# Mutating a minibinder against a Tfx family DNA-binding protein

The target, a Tfx family DNA-binding protein from Candidatus Hadarchaeia, presents a largely helical site where methionine, phenylalanine and proline lie among acidic and basic side chains. A binder has to cover the nonpolar groups while leaving the neighbouring charges either a partner or access to water.

Target sequence: MPKDTFLTDMQVKILELRARGLTQSQIADQLKTSRANICIIERRARENLAKAERTVKFAAKLRAPAIIELKPGDDIMDAPKMIFEAADGAKIKVNLSTPEIIAKIKESSGNRLQGRSVRERIELVLTRDGGLLVY

Starting minibinder, 68 residues: DPDNQLKIEAHDLVKDYLKANPGVSEEESEKELIKIFEKQVKERGGYSKKRIRRVLGNVFNIFYPQYQ

Computed backbone of the complex, before any changes:
């Protein structure tokens, strides 16, 4: 069992059983409780995971060596150059290729794009290890 | 970092070439761009021909359909 996390012991147990392929009904039978109870606990566990992920992303932003902003109207095809320029100034090796950068932005923020054009502001954070976080 | 600068240069070269040469086929465009890029980068040294071609190819393949 992981120690000192945002997950309760039961939340951890249910997530582990789900990862092994058990259904909520099977978990409920094993733990002698209702499927509805397992559903509630799993939902809370996943909410806690999501909150932790957002917290880690915020912390990474506070320590970010470079932040790149894509504004409404910007062409997403220009984003890799903007990232490489920021990385060059910060003396960081980017661990993503041009196609990988485009794919990551589309995967994480496709709903904020209209074709190539940025529809809603997207914030990109370059990490010290050369990774890219999309906010 | 010299890799960052290499990728910035590939971006600018491919974008500028495609804008200036809309009637050139994909195969001819990539072949010519590789030739130009290899010449520019070779004069500086420090990069293998394979890396130079990979960097250019990655940029070209994503850009060509977008600028036609």
């Amino acid at each position: 069992m992981p120690k000192d996390t945002f997950l309760t012991d039961m939340q951890v147990k249910i997530l582990e059983l789900r990862a092994r392929g058990l259904t909520q009904s099977q978990i409920a039978d094993q733990l002698k409780t209702s499927r509805a109870n397992i559903c509630i606990i799993e939902r809370r566990a996943r909410e806690n995971l999501a909150k932790a992920e957002r917290t880690v992303k915020f912390a990474a932003k506070l320590r970010a060596p470079a932040i790149i902003e894509l504004k409404p109207g910007d062409d997403i095809m220009d984003a890799p150059k903007m990232i490489f320029e920021a990385a060059d100034g910060a003396k960081i090796k980017v661990n993503l290729s041009t196609p990988e950068i485009i794919a990551k932005i589309k995967e994480s923020s496709g709903n904020r794009l209209q074709g190539r054009s940025v529809r809603e502001r997207i914030e990109l954070v370059l990490t010290r290890d050369g990774g890219l976080l999309v906010y | 970092d010299p890799d960052n600068q290499l990728k910035i240069e590939a971006h600018d070269l491919v974008k500028d070439y495609l804008k200036a040469n809309p009637g050139v086929s994909e195969e001819e465009s990539e072949k010519e761009l590789i030739k130009i890029f290899e010449k520019q980068v070779k004069e500086r040294g420090g990069y293998s021909k394979k890396r130079i071609r990979r960097v250019l190819g990655n940029v070209f393949n994503i850009f060509y359909p977008q600028y036609q």

All structures and effects here are computed, and none is measured. Each mutant is built on the current lead, initially the starting design, which meets the target mainly through helices 1 and 3. Target residues are labelled as such; all others belong to the binder.

## Aspartate in place of Asn4

Against the current lead, the Asp4 mutant loses heavily on predicted affinity. Asn4, in helix 1, rests against target Ala87 and Asp88 and hydrogen-bonds to the backbone of target Ile92. The mutant cannot be placed reliably, plausibly because aspartate removes a hydrogen-bond donor and sets one negative charge beside another.

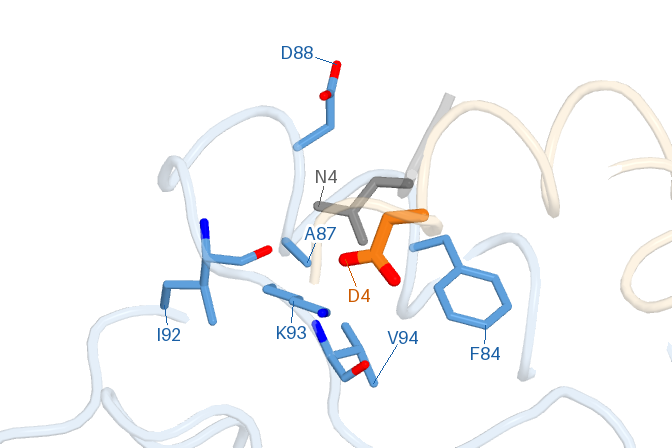
Aspartate (orange) in place of Asn4 (gray), overlaid on the earlier pose, with target Ala87, Asp88 and Ile92 in blue. Each close-up shows one of several predicted models, with close polar atoms joined by dashes; some don't hold up in repeat predictions, and the text doesn't count them.

## Phenylalanine in place of Lys7

The change to Phe7 badly hurts predicted binding. Lys7 lies against target Phe84 from helix 1. Two aromatic rings could pair in principle, but no dependable binding mode emerges, so a rigid ring may not fit here.

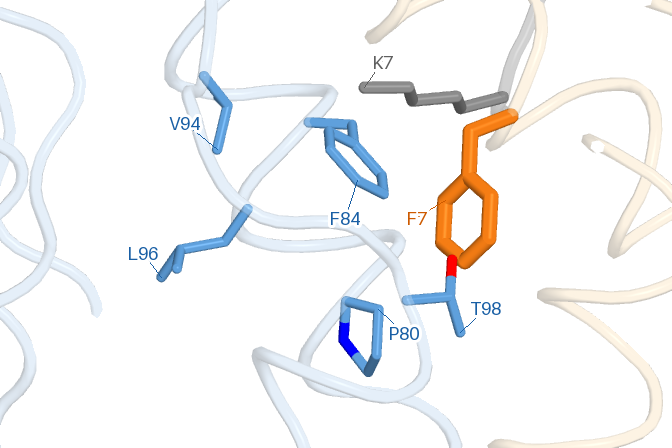
Phenylalanine in place of Lys7, overlaid on the earlier pose, near target Phe84, Val94 and Thr98.

## Serine in place of Ile8

The Ser8 mutant's modelled affinity is far lower than the current lead's. Ile8, in helix 1, nestles among target Lys81, Phe84 and Glu85. With serine the complex becomes uncertain, probably because a small polar group cannot cover that patch.

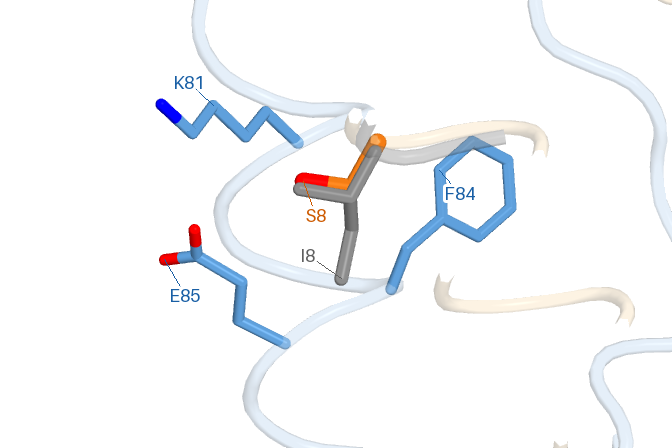
Serine in place of Ile8, with target Lys81, Phe84 and Glu85.

## Glutamate in place of Ile8

According to the structural model, Glu8 sharply decreases binding. No credible arrangement replaces the isoleucine's packing. Glutamate is longer than serine, but it likely brings an unwelcome charge against target Phe84 and Glu85.

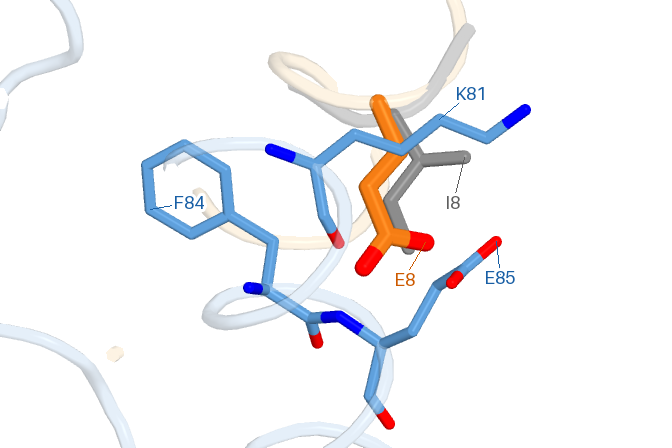
Glutamate in place of Ile8, overlaid on the earlier pose, with target Lys81, Phe84 and Glu85.

## Phenylalanine in place of Ile62

The Phe62 mutant loses to the current lead on computed affinity by a wide margin. Ile62, in helix 3, contacts target Met77, whereas the mutant's position on the target is unresolved. Both residues are hydrophobic, which points to bulk or shape as the problem.

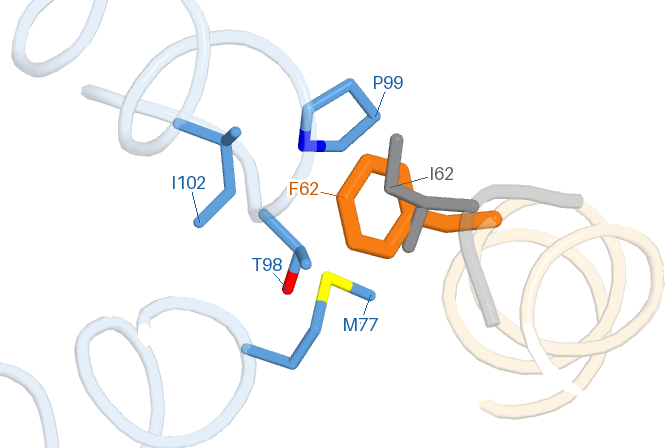
Phenylalanine in place of Ile62, with target Met77, Pro99 and Ile102.

## Leucine in place of Asn58, valine in place of Ile62

Together, Leu58 and Val62 help predicted binding. Leucine keeps the asparagine's contact with target Pro99, offering a nonpolar partner for that ring. Valine retains target Met77 and also touches the proline. Helix 3 may therefore sit more snugly, although neither mutation can be credited alone. Both carry forward in the current lead.

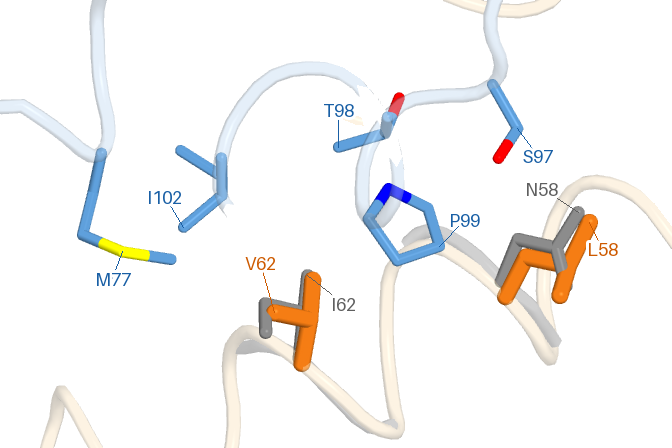
Leucine in place of Asn58 and valine in place of Ile62, with target Met77, Pro99 and Ile102.

## Methionine in place of Phe63

Expected affinity is lower for the Met63 mutant than for the current lead. Phe63, in helix 3, presses against target Met77, which methionine only grazes. Asp1 also loses its backbone hydrogen bond to target Asp88, and His11 its contact with target Asp78. The ring may help seat the whole binder.

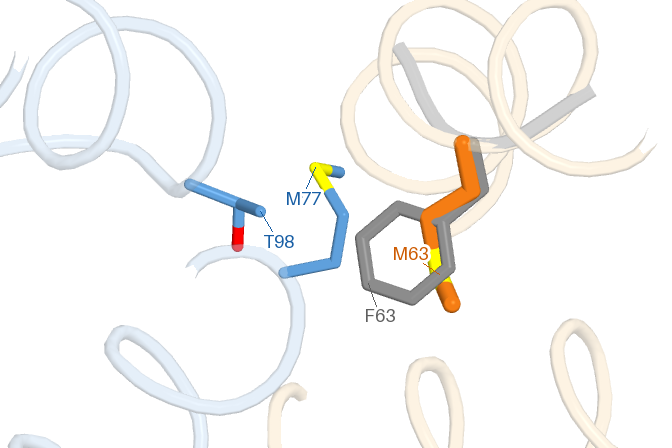
Methionine in place of Phe63, with target Met77 and Thr98.

## Glycine in place of Lys15, glutamate in place of Leu58

In the model, Gly15 and Glu58 together greatly decrease binding. The salt bridge from Lys15 to target Asp78 disappears, and glycine, which may also loosen helix 1, makes no lasting contact. Glu58 still meets target Pro99, now putting a charge beside its nonpolar ring. His11 and Val59 lose contact with target Asp78 and Thr98, respectively. Either mutation, or both, could be responsible.

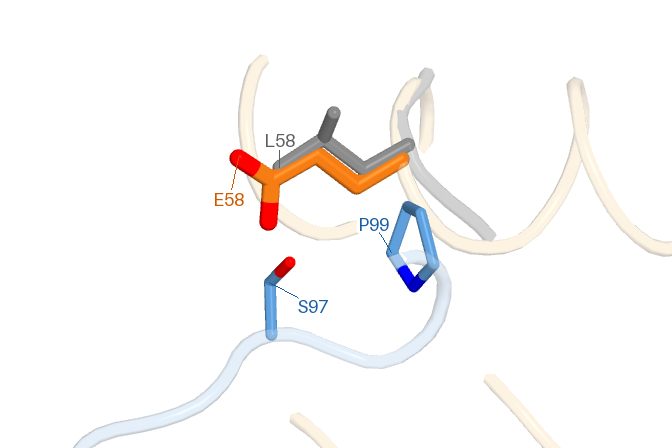
Glutamate in place of Leu58, with target Ser97 and Pro99.

## Phenylalanine in place of Leu58, leucine in place of Phe63

The mutant with Phe58 and Leu63 falls far behind the current lead on predicted affinity. Leu58 and Phe63 cover target Pro99 and Met77, and exchanging them leaves no trustworthy complex. Composition is unchanged, so the placement of bulk seems to matter, though the two effects cannot be separated.

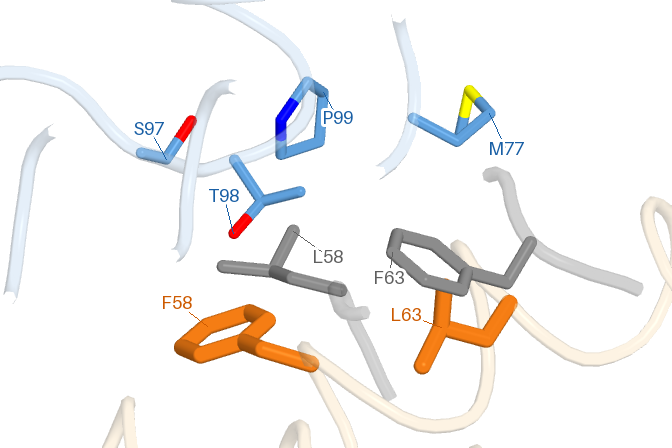
Phenylalanine in place of Leu58 and leucine in place of Phe63, with target Met77 and Pro99.

## Glutamine in place of Lys7

The change to Gln7 helps modelled binding. Like lysine, glutamine lies against target Phe84. Asn4 gains contact with target Ala87, while His11 and Tyr67 lose packing against target Asp78 and Arg116, respectively. These shifts do not clearly explain the gain; a flexible, neutral chain may suit this spot better than a charge or a ring. Gln7 joins the current lead.

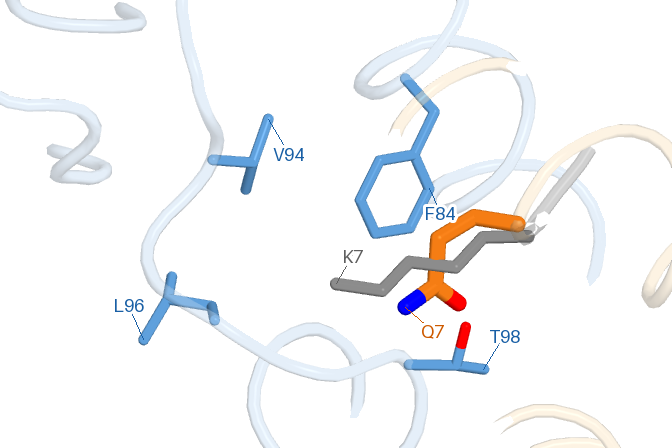
Glutamine in place of Lys7, with target Phe84, Val94 and Thr98.

## Leucine in place of Ile8

The Leu8 mutant's computed affinity is much lower than the current lead's. Leucine still touches target Lys81, Phe84 and Glu85, but its neighbours rearrange. Asn4 trades packing against target Ala87 and Asp88 for target Phe84 and a hydrogen bond to the backbone of target Val94. Gln5 loses packing against target Asp88, and Gln7 gains a hydrogen bond to target Thr98. Moving the side chain's branch point may shift helix 1.

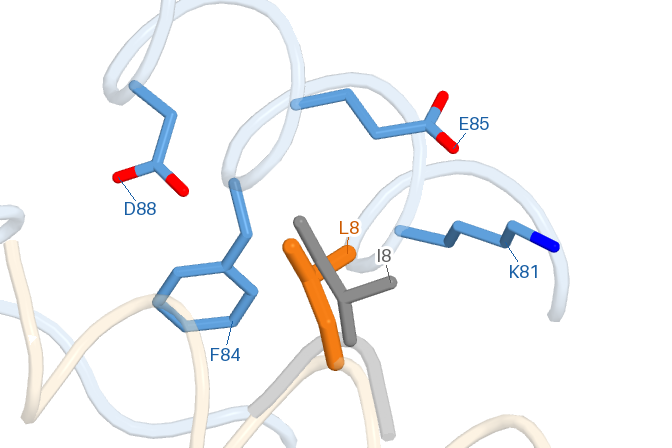
Leucine in place of Ile8, with target Lys81, Phe84, Glu85 and Asp88.

## Methionine in place of Ile8

Met8 is predicted to decrease binding steeply. It keeps target Phe84 and Glu85 but exchanges target Lys81 for target Asp88. Asn4 moves from target Ala87 to target Phe84, and Gln5 again loses its packing. Hydrophobicity without isoleucine's shape appears insufficient.

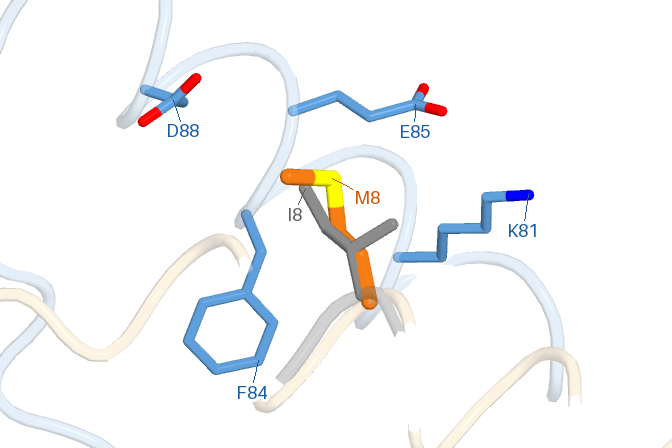
Methionine in place of Ile8, with target Lys81, Phe84, Glu85 and Asp88.

## Alanine in place of Val59

Against the current lead, the Ala59 mutant loses badly on expected affinity. Val59 only brushes target Thr98, and alanine has no consistent contact. So small a difference hardly explains the result; valine may also brace helix 3 within the binder.

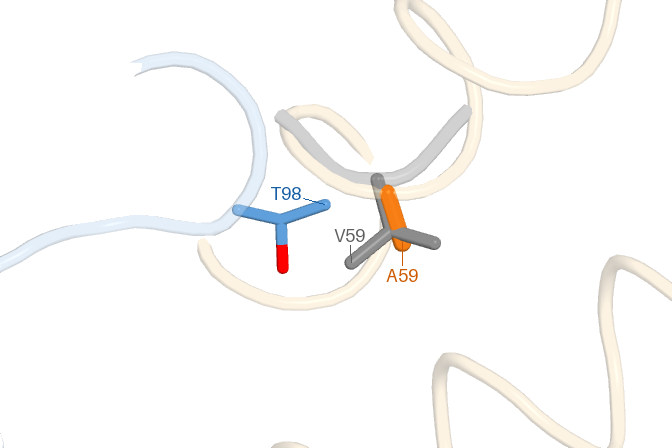
Alanine in place of Val59, with target Thr98.

## Leucine in place of Asn4

The change to Leu4 severely hurts computed binding. Leucine is close to asparagine in size, but its side chain cannot hydrogen-bond to the backbone of target Ile92, and no reliable placement results. As with aspartate, the missing amide is a likely cause.

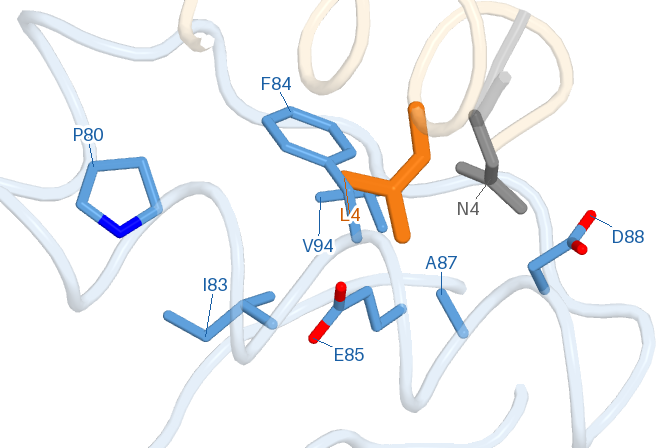
Leucine in place of Asn4, overlaid on the earlier pose, with target Phe84, Ala87 and Asp88.

## Glutamate in place of Gln66

The Glu66 mutant's predicted affinity is higher than the current lead's. This helix 3 position keeps its packing against target Met77 and Arg116 and its backbone hydrogen bond to the arginine. The carboxylate adds a salt bridge with that same arginine, probably the source of the gain. His11 and Tyr67 also regain packing against target Asp78 and Arg116, respectively. Glu66 is carried forward.

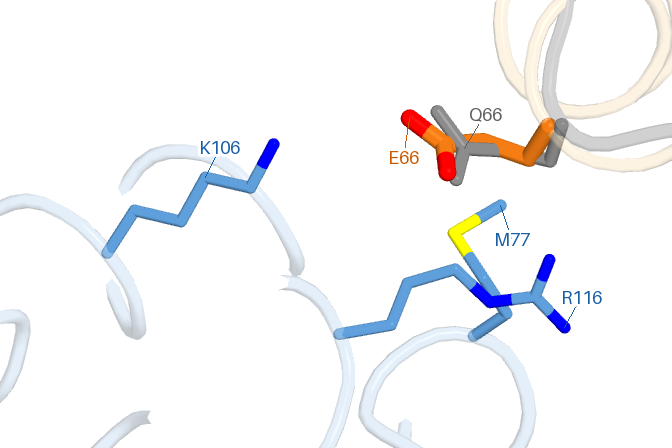
Glutamate in place of Gln66, with target Met77, Lys106 and Arg116.

## Arginine in place of His11

According to the structural model, Arg11 greatly decreases binding. His11, in helix 1, sits against target Asp78 and Lys81. Arginine could pair with the aspartate, yet no convincing complex forms, perhaps because it is too long or is repelled by the lysine.

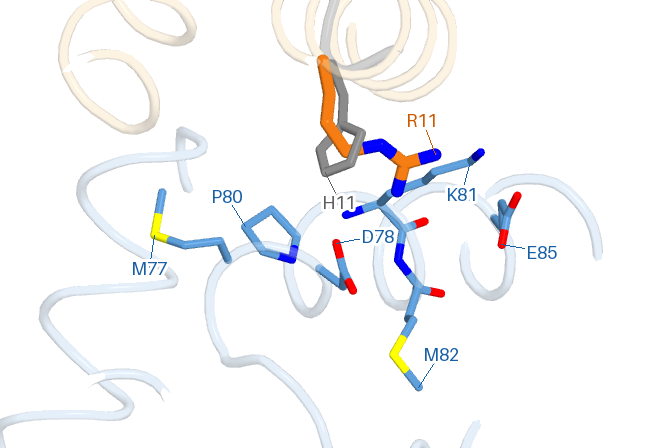
Arginine in place of His11, overlaid on the earlier pose, with target Asp78 and Lys81.

## The final design and the target's preferences

The best design carries glutamine in place of Lys7, leucine in place of Asn58, valine in place of Ile62 and glutamate in place of Gln66. It is predicted to bind far better than the starting design.

Final sequence: DPDNQLQIEAHDLVKDYLKANPGVSEEESEKELIKIFEKQVKERGGYSKKRIRRVLGLVFNVFYPEYQ

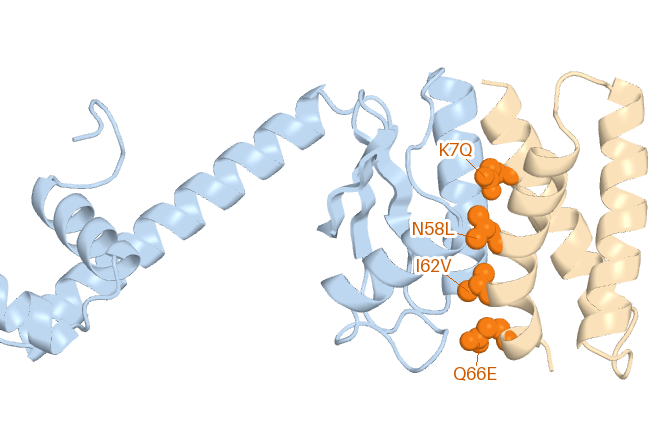
The final complex, with the target pale blue, the binder pale orange and the side chains that differ from the start as orange spheres.

On helix 1, the predictions favor Asn4 for bonding to the backbone of target Ile92, neutral Gln7 and β-branched Ile8 against target Phe84, and compact His11 beside target Asp78 and Lys81. Asp12 and Lys15 form salt bridges with target Lys81 and Asp78, respectively, though neither is tested alone.

On helix 3, they favor fitted nonpolar side chains: Leu58 on target Pro99, Val59 by target Thr98, Val62 against target Met77 and Ile102, and Phe63 on target Met77. Acidic Glu66 complements target Arg116, which also hydrogen-bonds to Tyr67.

They disfavor aspartate or leucine at binder position 4, phenylalanine at 7 or 62, arginine at 11, alanine at 59, methionine at 63, and every replacement tried for Ile8. Overall, the modelled site favors modest changes in size, polarity or charge that preserve each position's existing contacts.